# Mutating an antibody Fv against Cas2

Our target is the CRISPR-associated endoribonuclease Cas2 from Desulfurococcaceae.

Target sequence: MIILIAYDIADNNTRLKLASYLQSKGLVRIQKSVFTGTILPATLKDVDRTLPGFVRNSDDVIHLIPLLEYSLKNMKHYGNPLSQIKLERETLRVV

Starting Fv, with residues numbered sequentially along each chain: VH: EVKLEESGGGLVQPGGSMKLSCAASGFTFSDDAFNWVRQSPEKGLEWVAEIDNLFYGGAIYYAESVKERFTILRDDSKSSVYLQMNSLRAEDTGIYYCSREPLSGIGRPYRGMDVWGAGTTVTVSS VL: DIQMTQSPTSLSASVGETVTITCRTSENVFFRLTWYQQKQGKSPQVLVYNAYKLADGVPSRFSGSGSGTQYSLKINSLQPEDFGTYYCQHFSEKSSTFGGGTKLEIK

Computed backbone of the complex, before any changes:
């Protein structure tokens, strides 16, 4: 499955822990608060059970968006993303 | 009113089979994952099996102690979960609970196993 | 598999006291820890999910805390209705585990 996660988390320590967690699940950081990647259904379920624990303040929000291959293959960027991504034969790689 | 109701428990001999049912009402059944959890005085609460919704591919997981003997099933058209238990052993004796686990998705935040049935008793004895 | 140790196994306390129950995990569970209360003859009920979020209708005298490998449930100013058995639970990607339980009894 392909997902994109975008978040606003007010507390710096919580935000750093969230980023570390998402990286540990094999997601790639494309912007400071945006991660994307291909994950297994079991990993996605683990993420869905875990993310609410990072929403602590009233202004905290996390969006998890399932993507089709078309969306990721045709993703455009303007400026300099933290990582560039290509989907090749159902495998996501950092360019 | 959100409700889960287990049925099908009773007395069975070692090596026997039994099918438990869990009927759900008062919520959108297809949006949730479901678990079977059993309880005995010796072990307390013990997770048995999970069946996910279609968003997670309908994935199924079992505790090692029941793997290859138990089968969890769901029928969204009947709003029901089932547990087929084969090759029953004395250590399978206990109260079997069905529980709902709302997962992140349309309009339902994760809240643990937030709804439990009253349970159905399974006794495996000679 | 993640190992889980719940302590104490039993606890005696008086109404009005504050008690703490602890769960330890063999590895970081990233707040995937849930506390349940079970009263005698009843099914379990969720108290706290994601380590520190109170379930609907749970009194504020209950609180959860912890991170990483150690998590706690605290009950301030015990009430008669708080006596029963408490369980922690964590989820991994392919399984779930309950703690051994803590029986909270009237002293």
């Amino acid at each position: 499955m392909i997902i994109l996660i975008a978040y606003d988390i007010a507390d710096n320590n919580t935000r750093l822990k969230l980023a570390s967690y998402l990286q540990s699940k094999g997601l790639v950081r494309i912007q400071k608060s945006v991660f994307t990647g291909t994950i297994l259904p079991a990993t996605l379920k683990d993420v869905d059970r875990t993310l609410p624990g990072f929403v602590r303040n009233s202004d905290d929000v996390i969006h998890l968006i399932p993507l089709l291959e078309y969306s990721l293959k045709n993703m455009k960027h303007y400026g300099n993303p933290l990582s560039q991504i290509k989907l090749e034969r159902e495998t996501l790689r950092v360019v | 009113e959100v409700k889960l109701e287990e049925s099908g428990g009773g007395l069975v001999q070692p090596g026997g089979s039994m099918k438990l049912s869990c009927a759900a009402s008062g919520f959108t059944f297809s949006d949730d994952a479901f678990n079977w959890v059993r309880q005995s005085p010796e072990k307390g609460l013990e997770w048995v099996a999970e069946i996910d919704n279609l968003f997670y591919g309908g994935a199924i997981y079992y505790a090692e102690s029941v793997k290859e003997r138990f089968t969890i099933l769901r029928d969204d058209s009947k709003s029901s979960v089932y547990l087929q238990m084969n090759s029953l052993r004395a250590e399978d004796t206990g109260i079997y609970y069905c529980s709902r686990e709302p997962l992140s998705g349309i309009g339902r935040p994760y809240r643990g196993m937030d709804v439990w049935g009253a349970g159905t008793t399974v006794t495996v004895s000679s | 598999d993640i190992q889980m140790t719940q302590s104490p196994t039993s606890l005696s306390a008086s109404v009005g006291e504050t008690v703490t129950i602890t769960c330890r995990t063999s590895e970081n569970v990233f707040f995937r820890l849930t506390w349940y209360q079970q009263k005698q003859g009843k099914s379990p009920q969720v108290l706290v999910y994601n380590a520190y979020k109170l379930a609907d209708g749970v009194p504020s005298r209950f609180s959860g805390s912890g991170s990483g490998t150690q998590y706690s449930l605290k009950i301030n100013s015990l009430q008669p209705e708080d006596f029963g058995t408490y369980y922690c639970q964590h989820f991994s990607e392919k399984s779930s585990t309950f703690g051994g339980g803590t029986k909270l009894e009237i002293k």

Every structure and binding outcome we discuss is a computer prediction, and none is a measurement.

## VH E101K

The VH E101K variant's predicted affinity for the target drops sharply. In the starting design, Glu101 of CDR-H3 forms a salt bridge with the target's Arg49. With lysine there, the model cannot place the antibody with confidence, so we have no new contacts to inspect. The likely trouble is charge reversal: a positive side chain now sits where a negative one paired with arginine. The starting design remains the running best.

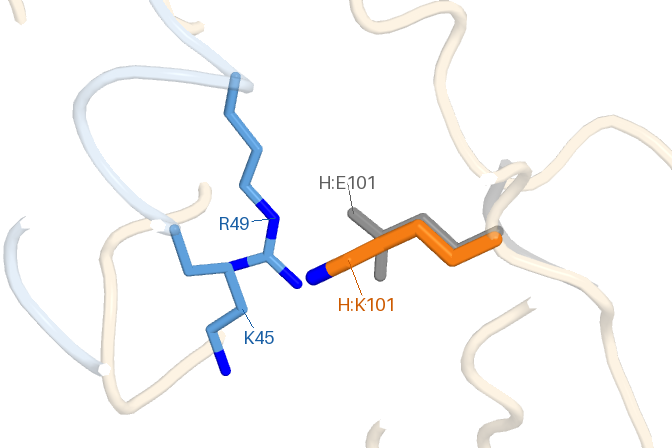
VH E101K laid onto the earlier pose near target Lys45 and Arg49, with the old side chain in gray, the new one in orange and target residues in blue. The close-ups each come from a single predicted structure, whose polar contacts are dashed; the text counts only contacts that most of the models share.

## VH D52E and VL N50F

For this binder, VH D52E with VL N50F is predicted to hinder binding severely. Asp52, in CDR-H2, packs against the target's Lys45 and forms a salt bridge with it. Asn50, in CDR-L2, hydrogen-bonds to the backbone of target Arg49 and rests on Pro52 and Gly53.

The double mutant has no reliable pose. Glutamate keeps the charge but reaches farther, while phenylalanine puts a bulky ring against the target's backbone. Either might spoil the fit, and we keep neither.

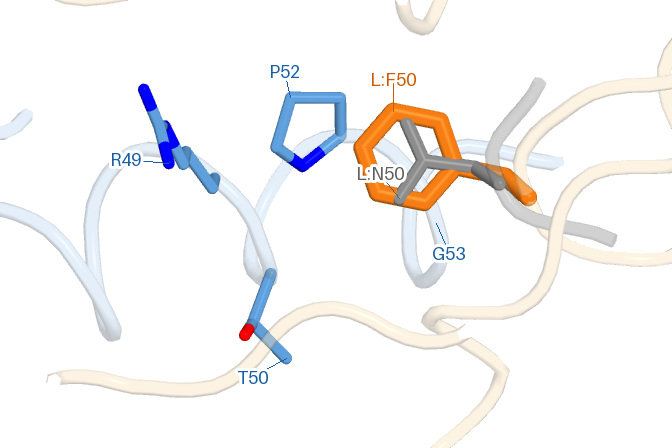
VL N50F beside target Arg49, Thr50, Pro52 and Gly53.

## VH A33S

The VH A33S mutant should bind the target more avidly than the running best. Serine adds a small hydroxyl group to CDR-H1, but neither it nor the alanine touches the target consistently in this comparison, so the contacts do not explain the gain. We carry A33S forward.

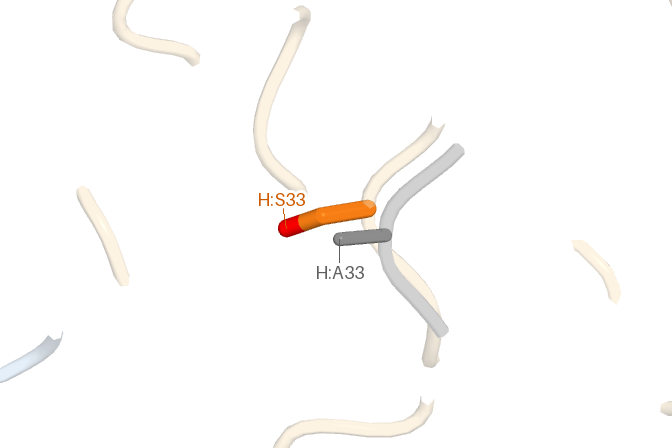
VH A33S, with no target residue close enough to be drawn.

## VH S104K

VH S104K, compared with the running best, is predicted to enhance affinity. Ser104, in CDR-H3, only grazes the target's Asp48, and the lysine makes no lasting contact at all.

The changes appear elsewhere. VH Leu103 now packs on target Asp48, and VL Phe30 and Phe31 both reach target Phe54. Meanwhile, VH Glu50 loses its salt bridge to target Arg49, VH Phe55 leaves target Pro66, and VL Phe31 leaves target Arg56. Perhaps the lysine helps indirectly, by shifting how the antibody sits. S104K joins the running best.

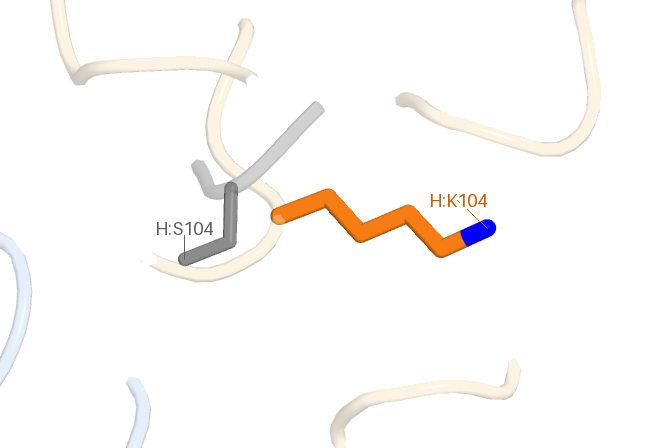
VH S104K, with the old binder laid onto the new pose and no target residue near enough to draw.

## VH F55Y and VL R32N

VH F55Y and VL R32N, applied together, yield a tighter predicted binder. In CDR-H2, Phe55 brushes the target's Pro41, and its replacement brushes Leu44 and Asp48 just as lightly.

In CDR-L1, Arg32 forms a salt bridge with target Asp46 and packs on Thr50, but it also lies near the target's positive Lys25. Asparagine gives up the salt bridge, removes that like-charge pairing and hydrogen-bonds to Thr50. VL Glu93 also loses a backbone hydrogen bond to target Asp46. Relief of repulsion may outweigh these losses, although we cannot divide the credit between the mutations. Both go forward.

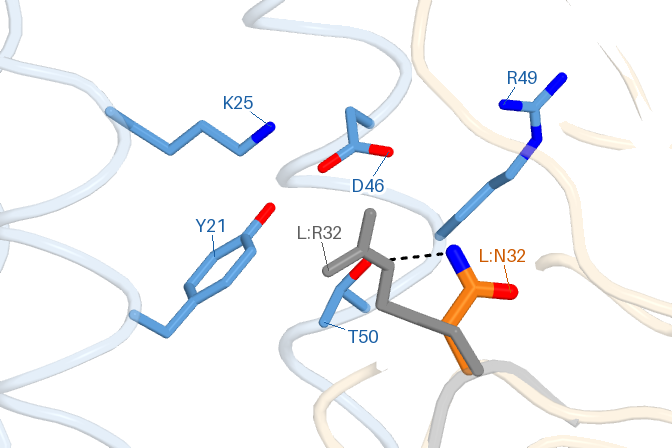
VL R32N among target Tyr21, Lys25, Asp46, Arg49 and Thr50.

## VH Y110I and VL F91L

With VH Y110I and VL F91L, the variant's computed affinity decreases. Tyr110 in CDR-H3 and Phe91 in CDR-L3 both pack on the target's Arg49. Their replacements still do, with isoleucine also touching Asp48, and VH Tyr55 gains packing on target Leu44.

However, target Lys45 loses the hydrogen bond from VH Ser33 and the salt bridge from VH Glu101 that it has in the running best, and VH Leu103 comes off target Asp48. Aromatic rings can interact with arginine's flat, charged end in a way that aliphatic chains cannot. Removing both rings may therefore unsettle the site, and we leave this pair behind.

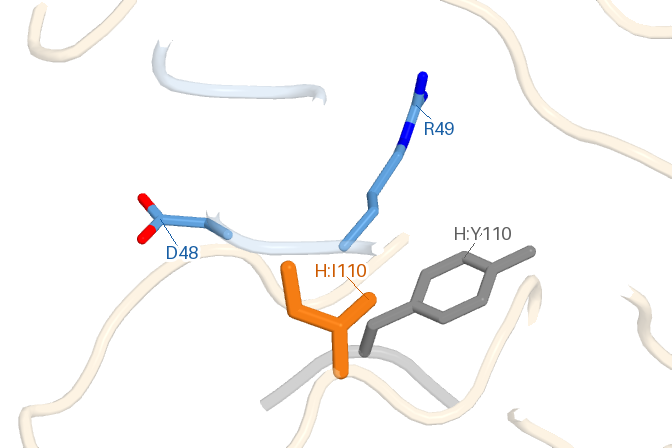
VH Y110I next to target Asp48 and Arg49.

## VH D52N and VH R111S

For this binder, VH D52N with VH R111S is about binding-neutral in the model. Asn52 still packs on the target's Lys45, with a hydrogen bond replacing the salt bridge. Position 111, in CDR-H3, makes no stable contact as either arginine or serine.

New packing appears between VH Tyr55 and target Leu44, VL Asn32 and target Thr50, and VL Lys94 and target Ala42. It brings no net predicted gain, so the running best stands.

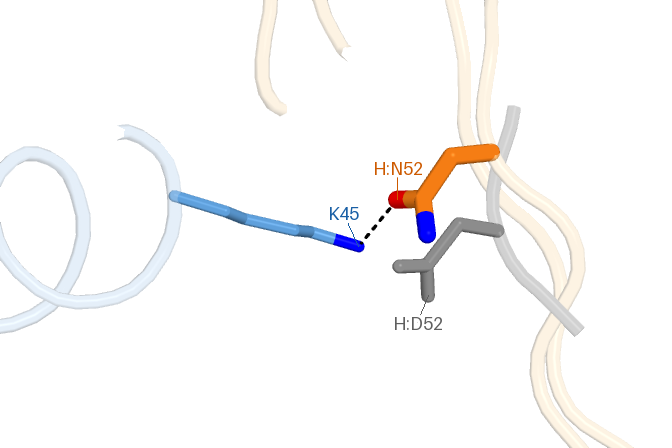
VH D52N facing target Lys45.

## VL F31Y

The VL F31Y mutant should bind the target much as the running best does. In the running best, Phe31 of CDR-L1 lies against the target's Gly53, Phe54 and Arg56. Tyrosine keeps the first two and lets go of Arg56. The shared ring probably supplies the packing that matters, and we stay with phenylalanine.

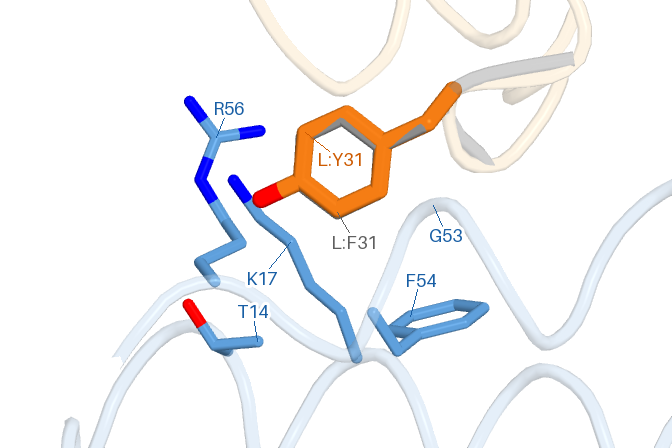
VL F31Y with target Thr14, Lys17, Gly53, Phe54 and Arg56.

## VH D52N

VH D52N alone, compared with the running best, is predicted to preserve affinity. Again the salt bridge to the target's Lys45 becomes a hydrogen bond, and the packing survives. That lysine has two other acidic partners in the running best, VH Glu50 and Glu101, which may be why this charge is dispensable. We retain Asp52.

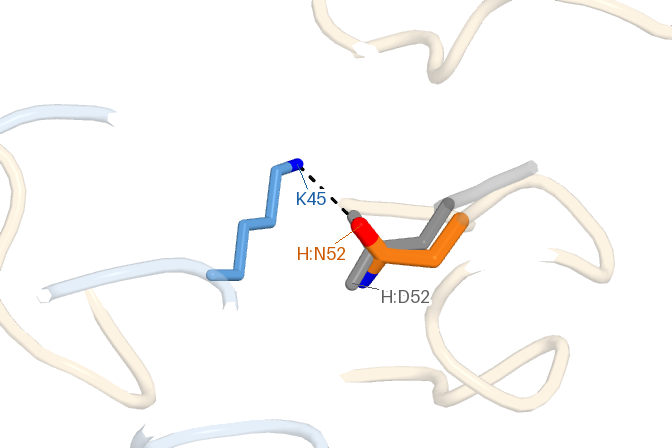
VH D52N as a single mutation, beside target Lys45.

## VH S33D

VH S33D, applied to this binder, yields a design expected to be roughly equivalent to the running best. Serine hydrogen-bonds to the target's Lys45, whereas aspartate packs on it and forms a salt bridge. Here we see the converse of D52N: adding a charge at this well-partnered lysine seems to matter as little as removing one. Ser33 stays.

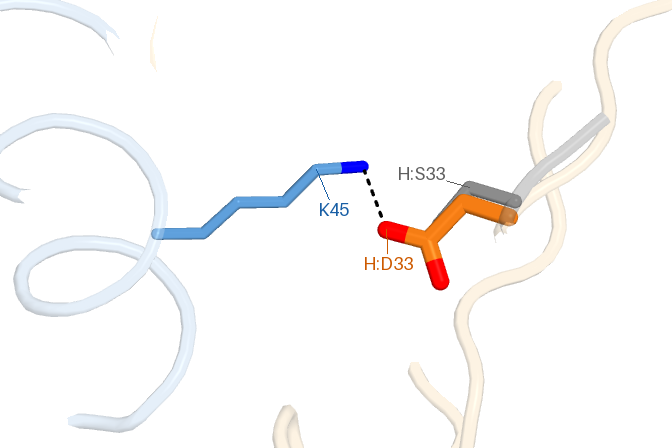
VH S33D alongside target Lys45.

## VH L103A

The VH L103A variant's modelled affinity is essentially maintained. Leu103, in CDR-H3, packs on the target's Lys45, Asp48 and Arg49, and alanine loses all of this, while VH Tyr55 settles against target Leu44. Leucine against charged surface residues may simply contribute little, however well connected it looks. With nothing gained, we keep it.

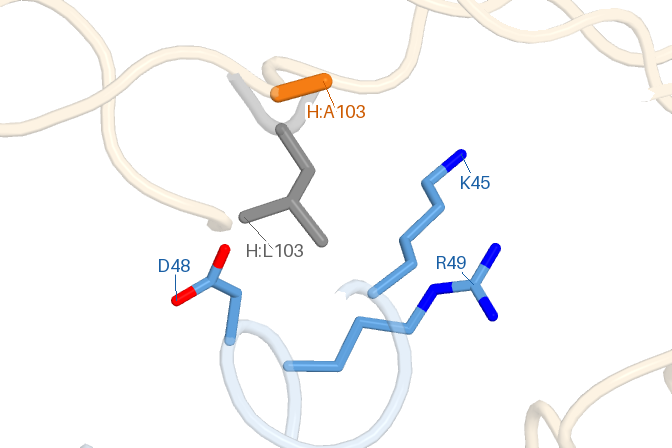
VH L103A near target Lys45, Asp48 and Arg49.

## VH D52N and VH L103F

For this binder, VH D52N with VH L103F is predicted to leave binding about where it is. Asn52 once more hydrogen-bonds to the target's Lys45 and packs on it. Phe103 only skims target Asp48, giving up the leucine's broader packing, while VH Tyr55 meets target Leu44 and VL Lys94 meets target Ala42.

Since D52N alone is neutral, position 103 appears to tolerate a larger side chain as well as a smaller one. Neither mutation is adopted.

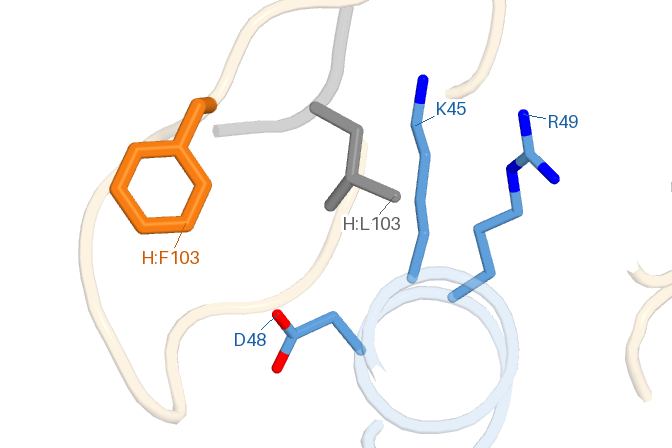
VH L103F beside target Lys45, Asp48 and Arg49.

## VL N50L

The VL N50L mutant should bind about as avidly as the running best. Asn50 hydrogen-bonds to the backbone of the target's Arg49 and packs on Gly53. Leucine cannot make that bond, but it packs on both Pro52 and Gly53.

Nearby, VL Phe31 leaves target Gly53, VL Asn32 loses its hydrogen bond to target Thr50, and VL Ser92 loses its backbone hydrogen bond to target Arg49. Nonpolar contact with the proline may offset these losses. Evidently the hydrogen bond from position 50 is not essential in the model, so its loss alone is unlikely to explain the earlier design containing N50F. Asn50 remains.

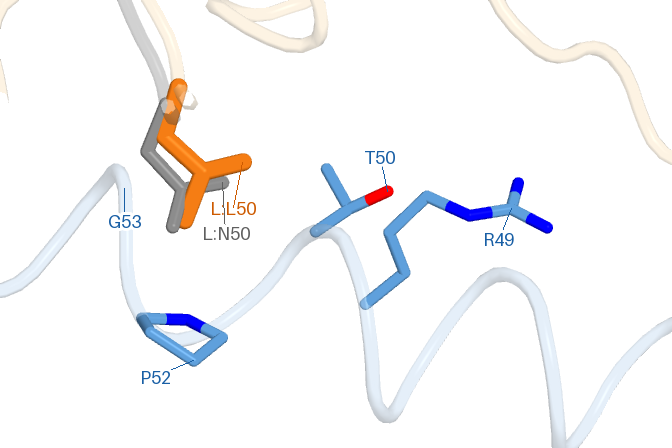
VL N50L against target Arg49, Thr50, Pro52 and Gly53.

## VH Y56E and VL F30Y

VH Y56E with VL F30Y, compared with the running best, is predicted to reduce affinity drastically. Tyr56, in CDR-H2, packs on the target's Leu44, Lys45 and Asp48, and hydrogen-bonds to Asp48. Phe30, in CDR-L1, packs on target Ser20, Tyr21 and Phe54.

No trustworthy pose emerges for the mutant. Glutamate removes a ring and would bring a negative charge toward Asp48, making it the natural suspect. Still, the added hydroxyl at VL position 30 could crowd its own site, and this design cannot separate the two. Both are dropped.

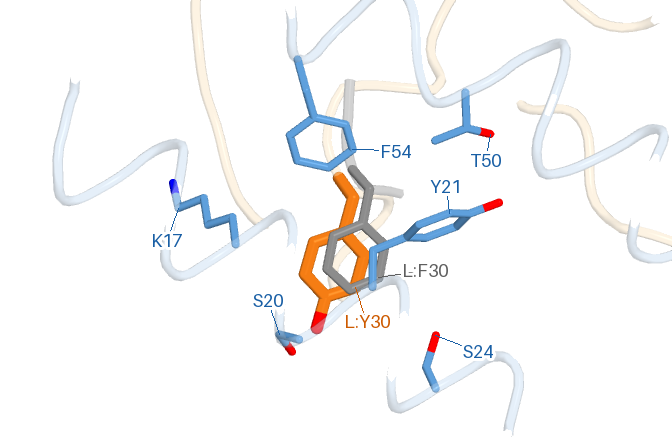
VL F30Y laid onto the earlier pose, among target Lys17, Ser20, Tyr21, Ser24, Thr50 and Phe54.

## VH G105R

VH G105R, applied to this binder, yields a predicted match for the running best. Gly105, in CDR-H3, makes only glancing contact with the target's Asp48. Arginine could in principle pair with that aspartate, but it finds no consistent partner. VH Tyr55 gains packing on target Leu44, with no apparent benefit, and we keep the glycine.

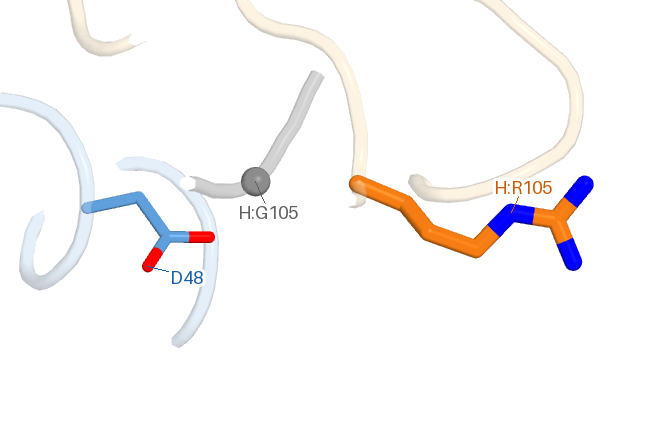
VH G105R near target Asp48.

## VL F91Y

The VL F91Y variant's predicted affinity holds about steady. Both phenylalanine and tyrosine pack on the target's Arg49, which suggests that the ring does the work and the hydroxyl adds little. The running best is unchanged.

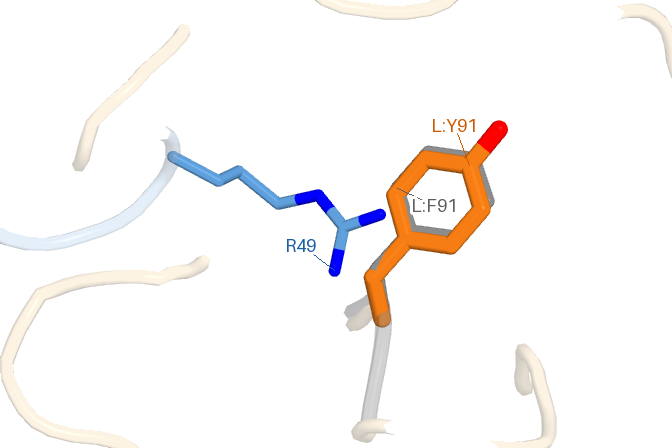
VL F91Y next to target Arg49.

## The overall best design

The overall best carries VH A33S, F55Y and S104K together with VL R32N. It has a confidently modelled interface and is predicted to bind far better than the starting Fv.

Final sequence: VH: EVKLEESGGGLVQPGGSMKLSCAASGFTFSDDSFNWVRQSPEKGLEWVAEIDNLYYGGAIYYAESVKERFTILRDDSKSSVYLQMNSLRAEDTGIYYCSREPLKGIGRPYRGMDVWGAGTTVTVSS VL: DIQMTQSPTSLSASVGETVTITCRTSENVFFNLTWYQQKQGKSPQVLVYNAYKLADGVPSRFSGSGSGTQYSLKINSLQPEDFGTYYCQHFSEKSSTFGGGTKLEIK

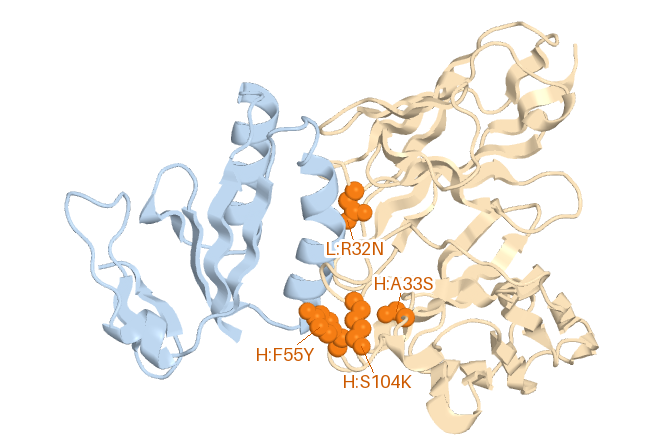
The whole final complex, with the target in pale blue, the binder in pale orange and side chains that differ from the start as orange spheres.

## What this target wants from a binder

The predictions favor a binder built around the target's helical Lys45 and Arg49. VH Glu101 forms salt bridges with both, and VH Ser33, Glu50 and Asp52 complete a polar setting for Lys45. Within that setting, asparagine serves at position 52 and aspartate at 33. Around Arg49, the model favors keeping the rings of VH Tyr110 and VL Phe91, with tyrosine equally acceptable at 91.

On either side, aromatic residues provide packing: VH Tyr56 on target Leu44, Lys45 and Asp48, and VL Phe30, Phe31 and Tyr52 across target Tyr21, Gly53, Phe54 and Arg56. VL Glu93 pairs with target Lys25, though we never vary it. The favored design also has a neutral asparagine at VL 32, introduced alongside VH Tyr55, and a lysine at VH 104 that seems to act indirectly. VH 103 and 105 accept quite different side chains, and VL 50 accepts leucine.

Above all, the predictions argue against lysine at VH 101, and by inference against any positive charge there. They also disfavor three combinations whose members we cannot judge separately: VH D52E with VL N50F, VH Y56E with VL F30Y, and aliphatic replacements for both rings at target Arg49.